# A Helical Minibinder for the HKU1 Helicase ATP-Binding Domain

The target was the helicase ATP-binding domain of replicase polyprotein 1ab from human coronavirus HKU1: SVPLLFQTNVANYQHIGMKRYCTVQGPPGTGKSHLAIGLAVYYYTARVVYTAASHAAVDALCEKAYKFLNINDCTRIIPAKVRVDCYDKFKINDTTCKYVFTTINALPELVTDIVVVDEVSMLTNYELSVINARVKAKHYVYIGDPAQLPAPRVLLSKGSLEPRHFNSITKIMCCLGPDIFL

The starting binder had 78 residues: QTISEIRDDIIEIVITQGVAAEKDVPKGATVREYYIVALKKLIAALEKLAEKYKDNPELLGKINVIIQLMKESLADAQ

A model of the two together, with the target as the first chain:
Amino acid sequence: SVPLLFQTNVANYQHIGMKRYCTVQGPPGTGKSHLAIGLAVYYYTARVVYTAASHAAVDALCEKAYKFLNINDCTRIIPAKVRVDCYDKFKINDTTCKYVFTTINALPELVTDIVVVDEVSMLTNYELSVINARVKAKHYVYIGDPAQLPAPRVLLSKGSLEPRHFNSITKIMCCLGPDIFL
Amino acid sequence: QTISEIRDDIIEIVITQGVAAEKDVPKGATVREYYIVALKKLIAALEKLAEKYKDNPELLGKINVIIQLMKESLADAQ
């Protein structure tokens, strides 16, 4: 049975499991991280990759995961040059782990069951394509709030040339609505 | 033909065009040059997808709005 804390999301998890691509829109404070981590609790046999543009976003997911997932099943991927700002309660750089938490820039080539992309409004179309190219999954979940302004871009990698350009998934959410609205 | 179906069709195009665009960009191209090529390919693929929905004015209207927004992004990049 599903823990009581995740009961309100059971229909959402079932919906995600029936789709290759699922967009999840939620304003601030609507439980996006709770939905994201509960997905791994609901599909307890699935391998899950959690990714976002920033270390801060990934570390926030790790904090939530620590409360609900087995720590021995979790890894945080960090670049070899950067060891200062990693979440040190998880295994580091162990891609065999069931649950992988990483920024897009450090995303390794993986085969998994589910990819969760958090704060999707912060990504460029290039970054979205990098995720698809590096990780092969049965289900891709894109979580964000299209009403949020994109962060000003310093050109972090190949991607958006100007701040405030919405990526195509954000445009889809605005124009067509999301699959799930929190 | 549903909104969910067209949403999935568009997402599939968006997440695959980056890899496809690399084949059409000369070695040594700038990030801007790559972005322009990727947007052009994305717009072309969406216009082709719009043909699938030509007999559904509501859904066709929605895909055309997305196409127009991407054309504005392309104009800004050029």
């Amino acid at each position: 049975s599903v823990p009581l804390l995740f009961q309100t999301n059971v229909a959402n998890y079932q919906h995600i499991g029936m789709k290759r691509y699922c967009t999840v829109q939620g304003p601030p404070g609507t439980g996006k991280s709770h939905l994201a981590i509960g997905l791994a609790v609901y599909y307890y046999t699935a391998r899950v990759v959690y990714t976002a543009a920033s270390h801060a976003a990934v570390d926030a997911l790790c904090e939530k995961a620590y409360k609900f997932l087995n720590i021995n099943d979790c890894t945080r991927i960090i670049p070899a040059k950067v060891r200062v700002d990693c979440y040190d309660k998880f295994k580091i750089n162990d891609t065999t782990c069931k649950y992988v938490f990483t920024t897009i820039n450090a995303l390794p080539e993986l085969v998994t069951d589910i990819v969760v992309v958090d704060e999707v409004s912060m990504l460029t179309n290039y970054e979205l394509s990098v995720i698809n190219a590096r990780v092969k999954a049965k289900h891709y979940v894109y979580i964000g709030d299209p009403a949020q302004l994109p962060a000003p871009r310093v050109l972090l990698s190949k991607g958006s040339l100007e701040p405030r350009h919405f990526n195509s998934i954000t445009k889809i959410m605005c124009c067509l609505g999301p699959d799930i609205f929190l | 033909q549903t909104i969910s179906e067209i949403r999935d069709d568009i997402i599939e195009i968006v997440i695959t065009q980056g890899v496809a665009a690399e084949k059409d960009v000369p070695k040594g191209a700038t990030v801007r040059e790559y972005y322009i090529v990727a947007l052009k390919k994305l717009i072309a693929a969406l216009e082709k997808l719009a043909e699938k929905y030509k007999d559904n004015p509501e859904l066709l209207g929605k895909i055309n709005v997305i196409i127009q927004l991407m054309k504005e992004s392309l104009a800004d990049a050029q």

The site combined a hydrophobic patch (target I172, C175 and L176) with an adjoining loop that ran to target D179. Target K19 and Y21 lay along binder helix 1, target Y126 faced helix 2, and target K171 met helix 3.

All structures and effects were computed rather than measured, each effect resting on an assessment of the predicted interface. Every mutant was compared with its parent, the best design up to that point.

## Helix 3 and the central patch

Mutant 1 combined I66->V and M70->N, and the prediction was probably no real difference in affinity. The shorter V66 gave up most of the packing on target I172, C175 and L176, while N70 exchanged contact with target S168 for a hydrogen bond to target K171. The two effects may have cancelled, and the parent was retained.

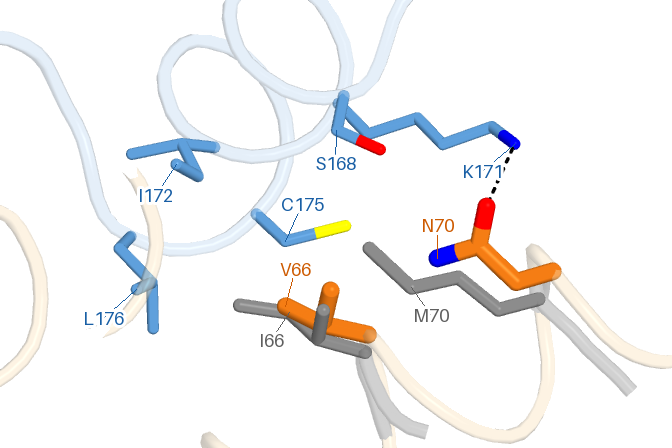
I66->V and M70->N are shown with old side chains gray, new ones orange, and target S168, K171, I172, C175 and L176 blue. Each close-up shows one of several predicted models, with close polar atoms joined by dashes; only those that persist from model to model count as bonds in the text.

When introduced together in mutant 2, I15->A, V65->R and M70->N improved predicted binding. A15 kept contact with target N132 but lost target Y21, the long R65 side chain settled against target C175, and N70 again bonded to target K171. This time I66 remained, so the new helix 3 contacts may have added to an intact patch. This mutant became the parent.

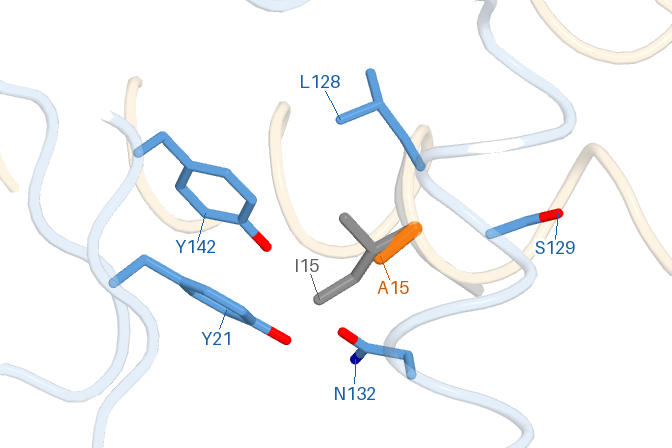
I15->A is shown with target Y21, L128 and N132.

## Helix 1 and the target loops

Mutant 3, with R7->L and L42->Y, was expected to bind far more weakly than the parent. R7 had formed a salt bridge with target D179 and hydrogen bonds to the backbone of target L176 and G177. Leucine could only rest against this region, which probably left its polar groups unsatisfied. Y42, on helix 2, merely grazed the target.

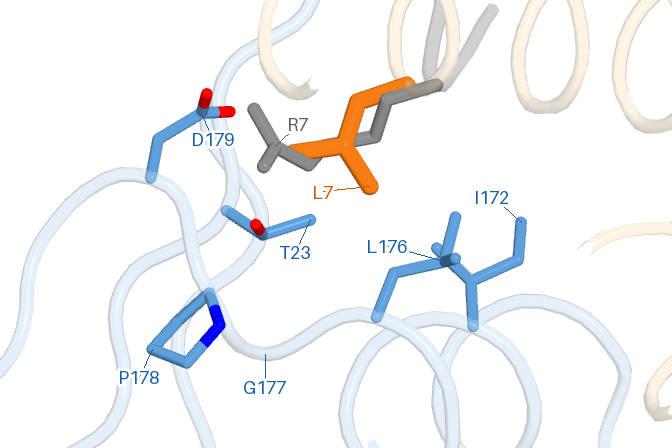
R7->L is shown beside target L176, G177 and D179.

Applied to the parent, A15->L and V19->N slightly favored modelled binding in mutant 4. L15 reached target Y21 and L128, and its backbone hydrogen-bonded to target N132. N19 lay against target S129, as valine had. Neither replacement could be credited alone, and both were carried forward.

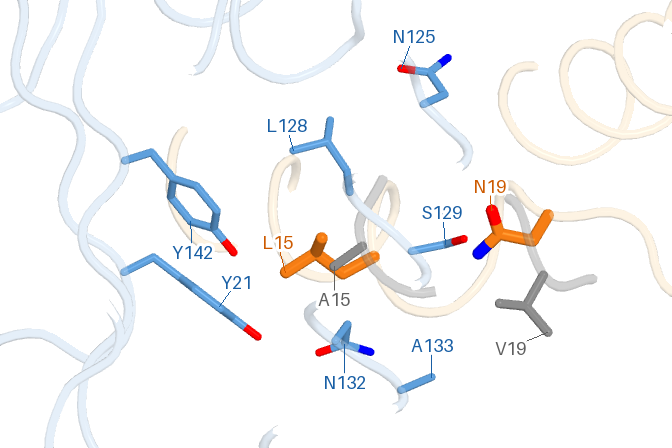
A15->L and V19->N appear with target Y21, L128, S129 and N132.

Mutant 5 carried S4->R and R7->L: predicted binding deteriorated sharply. Position 4 lost its hydrogen bond to target K19, and L7 again made none of arginine's polar contacts. Two large losses sharing R7->L pointed to that replacement, although it was never tested alone.

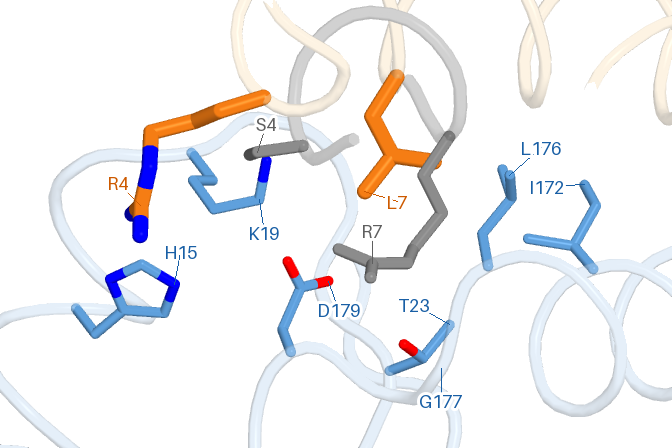
S4->R and R7->L appear with target K19, G177 and D179.

For D8->N, N64->E and N70->A in mutant 6, the computed verdict was essentially unchanged affinity. N8 traded a salt bridge with target K19 for packing on target Y21, and A70 traded the bond to target K171 for contact with target F166. Position 64 stayed off the interface. Neither lost interaction seemed indispensable, and the parent was kept.

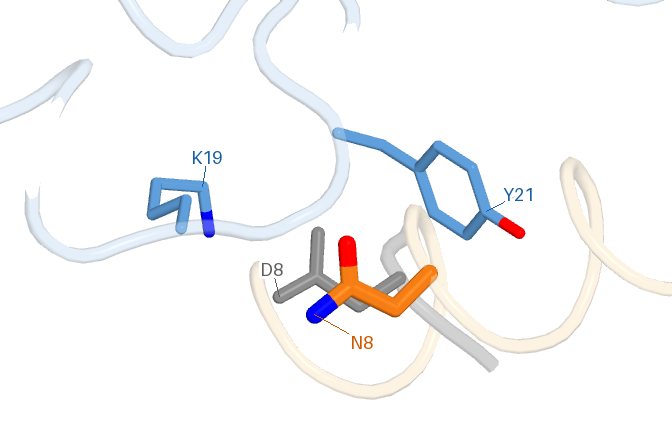
D8->N is shown with target K19 and Y21.

Introducing S4->Q and N70->L in mutant 7 greatly impaired predicted binding. Q4 hydrogen-bonded to target D179 instead of target K19, and L70 touched target K171 without bonding to it. Since alanine had been tolerated at position 70, added bulk at either position was a likelier cause than the missing bond to target K171.

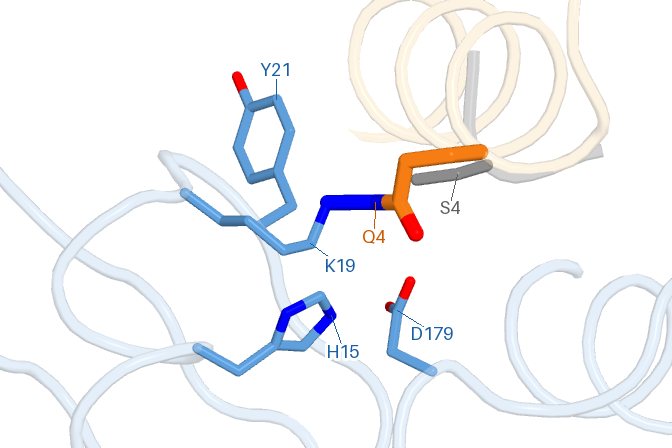
S4->Q is shown near target K19 and D179.

Mutant 8, bearing R7->V and D76->R, was predicted to bind more weakly than the parent. V7 touched target I172 and L176 but could not bond to the loop. On helix 3, the charge reversal replaced a salt bridge to target R164 with one to target E162. The result again suggested that packing alone was insufficient at position 7.

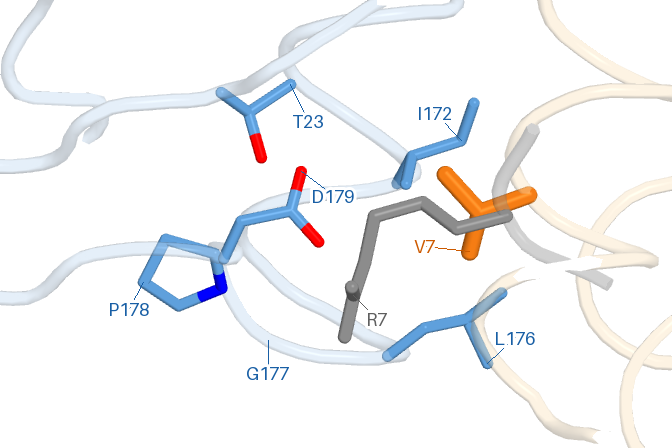
R7->V appears with target I172, L176 and D179.

## Helix 2 and its neighbors at the interface

In mutant 9, L15->A and Y35->E favored computed binding. A15 surrendered leucine's packing, while E35 hydrogen-bonded to target N125, which tyrosine had only brushed. A carboxylate is a good partner for an asparagine amide, so this bond plausibly contributed. Position 15 had now moved both ways in improved mutants, leaving its size preference unclear. Both replacements entered the parent.

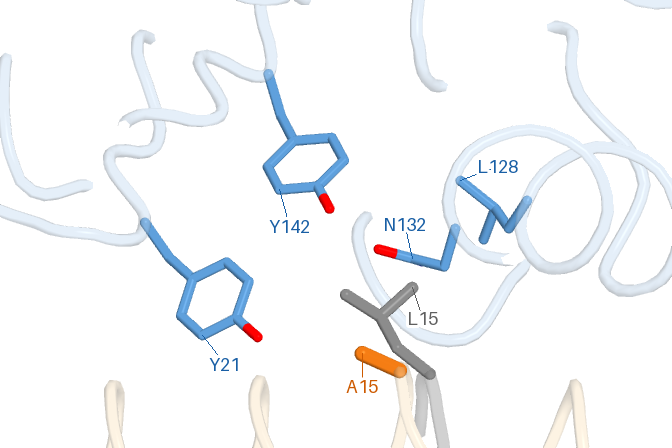
L15->A is shown with target Y21, L128 and N132.

Mutant 10 combined D8->Y, L39->H and S73->E: modelled binding declined. Y8 lost the salt bridge to target K19, and H39 hardly reached the target. E73 gained a salt bridge with target K171 but lost serine's hydrogen bond to the backbone of target R164. Binder R7 and I11 also lost some packing, so the larger side chains may have disturbed the fit.

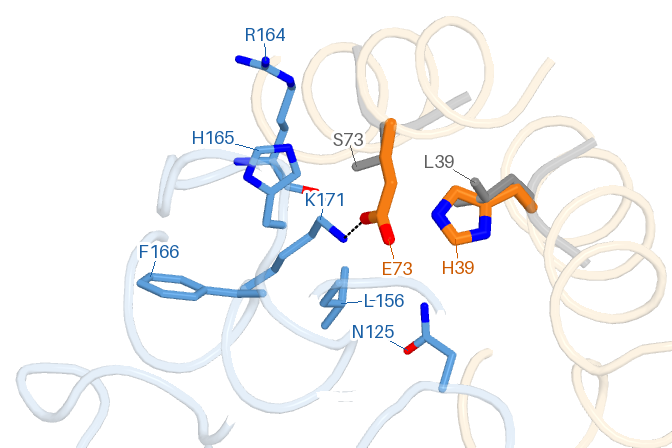
S73->E and L39->H appear with target N125, R164 and K171.

The prediction for I11->L and V14->I in mutant 11 was little change in affinity. On helix 1, L11 added target T23 to its contacts, and I14 added target I169 and I172. Binder I3 and R7, however, lost packing on target L176. The surface apparently accepted similar aliphatic side chains about equally, and the parent stood.

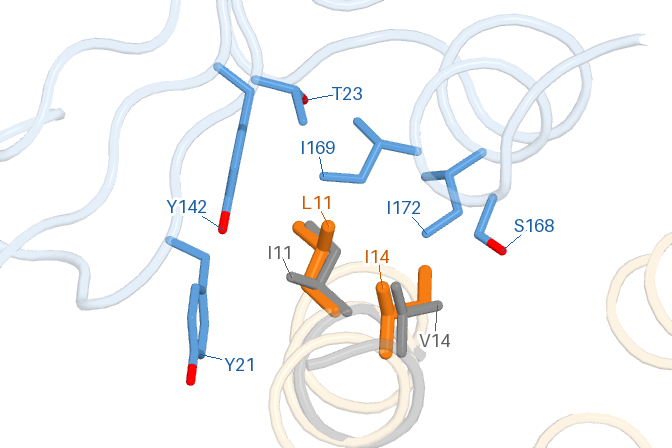
I11->L and V14->I are shown with target T23, I169 and I172.

When placed in mutant 12, R7->N and A15->H had no appreciable effect on predicted binding. N7 lost the salt bridge to target D179 but, unlike leucine or valine, kept a hydrogen bond to the backbone of target G177. H15 packed against target Y21 and N132 and bonded to target Y142. Either the backbone bond sufficed or histidine made up the deficit. Neither replacement was adopted.

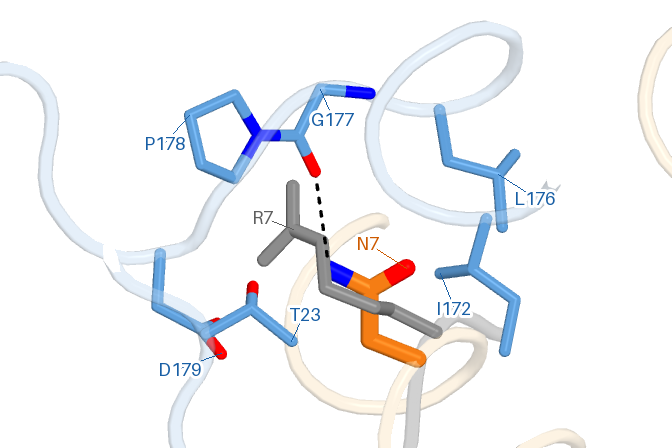
R7->N is shown beside target L176, G177 and D179.

## The rim of the hydrophobic patch

Mutant 13, with I6->A and L46->M, was expected to bind more strongly and became the parent. A6 largely withdrew from target L176, and position 46 on helix 2 made no lasting target contact before or after. Binder I10 gained packing on target L176, as did E35 on target N125. A small adjustment of the helices was possible, but the contacts did not clearly explain the gain.

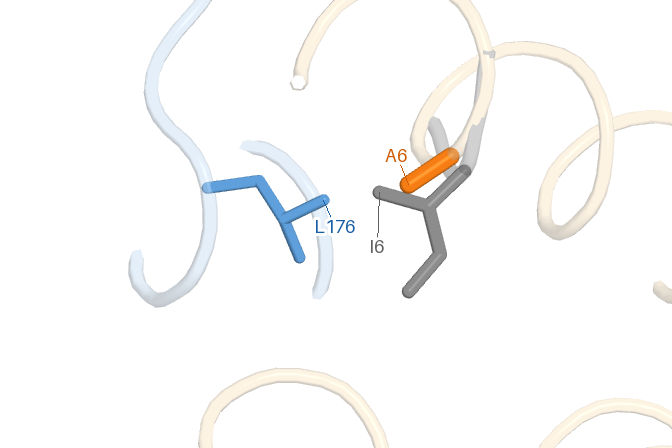
I6->A is shown with target L176.

Applied to this parent, E35->N and N70->E were neutral for computed binding in mutant 14. N35 lost the bond to target N125, whereas E70 formed a salt bridge with target K171 and a hydrogen bond to target S168. A gain on helix 3 may have offset a loss on helix 2, and the parent remained.

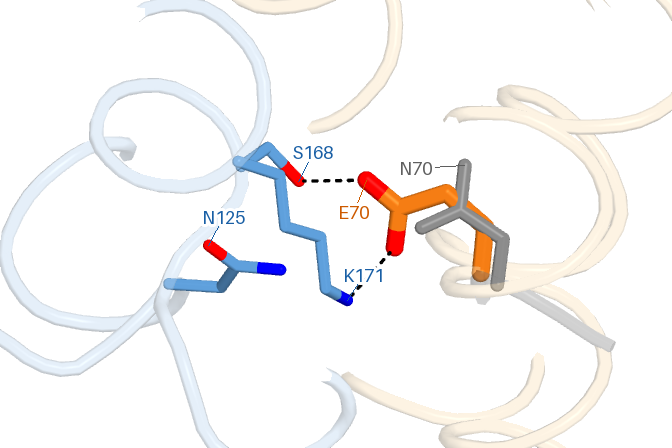
N70->E appears with target S168 and K171.

Mutant 15 carried I11->L and E22->L: predicted binding held steady. L11 again reached target T23, and L22 lay against target Y126 and S129, but binder E12 lost its hydrogen bond to target Y21. The added hydrophobic contact brought no evident net benefit, and neither replacement was kept.

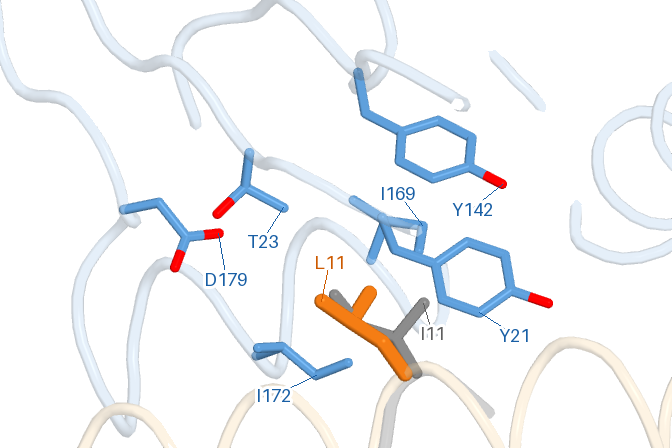
I11->L is shown with target Y21, T23 and I172.

For S4->Y and L69->V in mutant 16, the model indicated a loss in affinity. Y4 reached target H15, and V69 kept target P163 and K171 while adding target R164. Binder I10 slipped off target L176. These contacts offered no clear cause, but a larger residue at position 4 had once more accompanied a loss.

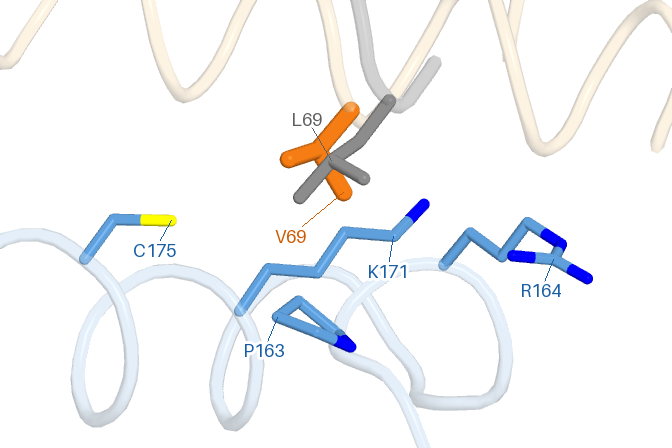
L69->V appears with target P163, R164 and K171.

## The acidic residues of helix 1

Introducing I3->K and E12->D in mutant 17 left modelled binding about the same. K3 made only glancing contact with target L176. The shorter D12 lost the salt bridge to target R20 but still bonded to target Y21. The lost contacts appeared dispensable, and the parent was unchanged.

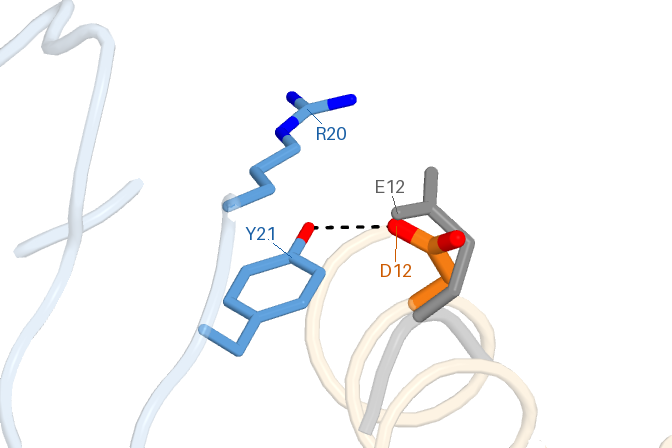
E12->D is shown with target R20 and Y21.

Mutant 18, bearing D8->Y and R65->F, was predicted to bind far more weakly. F65 touched target C175 as arginine had, while Y8 exchanged the salt bridge with target K19 for packing on target Y21. Asparagine had made that exchange without apparent cost, so the aromatic ring's bulk was the stronger suspect. Consistent with crowding, binder E12 lost its bond to target Y21, though F65 could also have contributed.

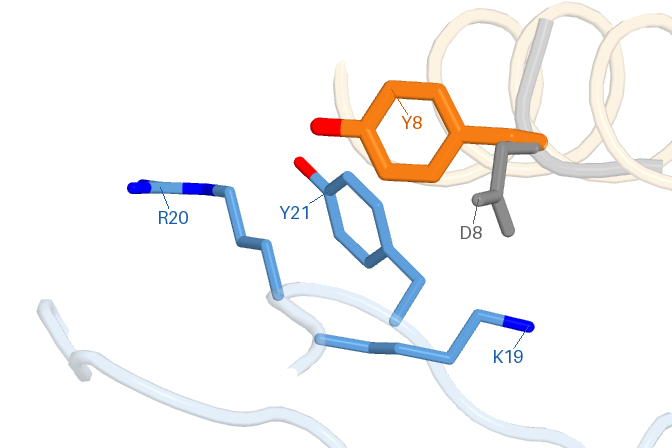
D8->Y appears with target K19, R20 and Y21.

In mutant 19, A6->L and D9->E were neutral for predicted binding and were not adopted. L6 restored packing on target L176, and position 9 remained off the interface. Direct contact from position 6 therefore seemed to matter little.

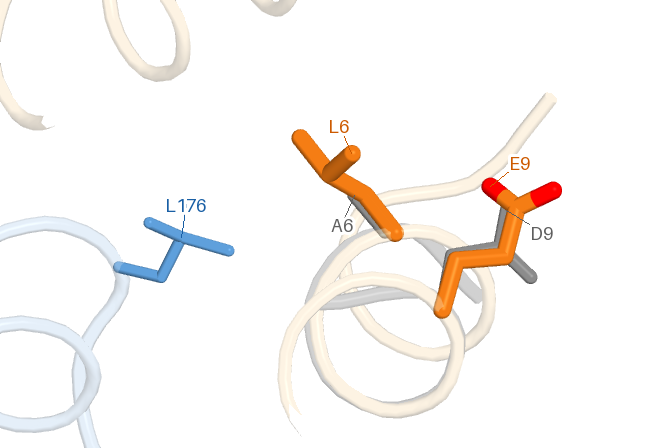
A6->L and D9->E are shown with target L176.

## What the target wanted from a binder

The best design was mutant 13, which had a confidently modelled interface and far better predicted binding than the start: QTISEARDDIIEIVATQGNAAEKDVPKGATVREYEIVALKKLIAAMEKLAEKYKDNPELLGKINRIIQLNKESLADAQ

It carried I6->A, I15->A, V19->N, Y35->E, L46->M, V65->R and M70->N.

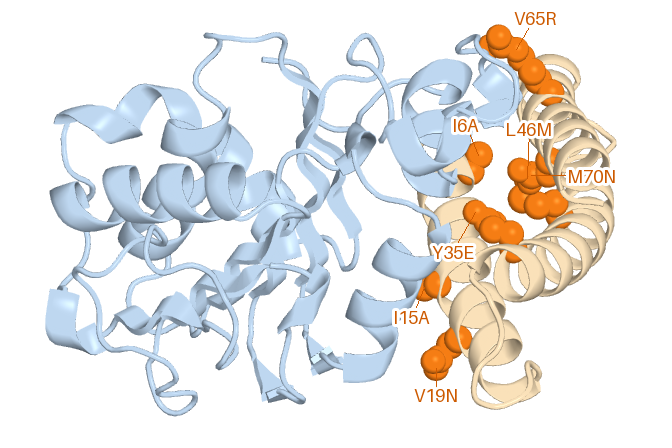
The final complex is shown with the target pale blue, the binder pale orange, and side chains that differ from the start as orange spheres.

The predictions favored an aliphatic center, with binder I10 and I66 on target I172 and L176, isoleucine or leucine at position 11 against target Y21, and valine or isoleucine at position 14. Beside it, they favored a hydrogen-bond donor at position 7 for the backbone of target G177, with arginine also pairing with target D179.

Around this center, the preferred design placed binder E12 at target Y21, E35 at target N125, R65 at target C175, N70 and S73 at target K171, and D76 at target R164. Positions 6, 15 and 70 each accepted several side chains.

The predictions argued against aliphatic residues at position 7, side chains much larger than serine at position 4, and tyrosine at position 8. Because replacements always came in groups, these recurring patterns were firmer guides than any single contact.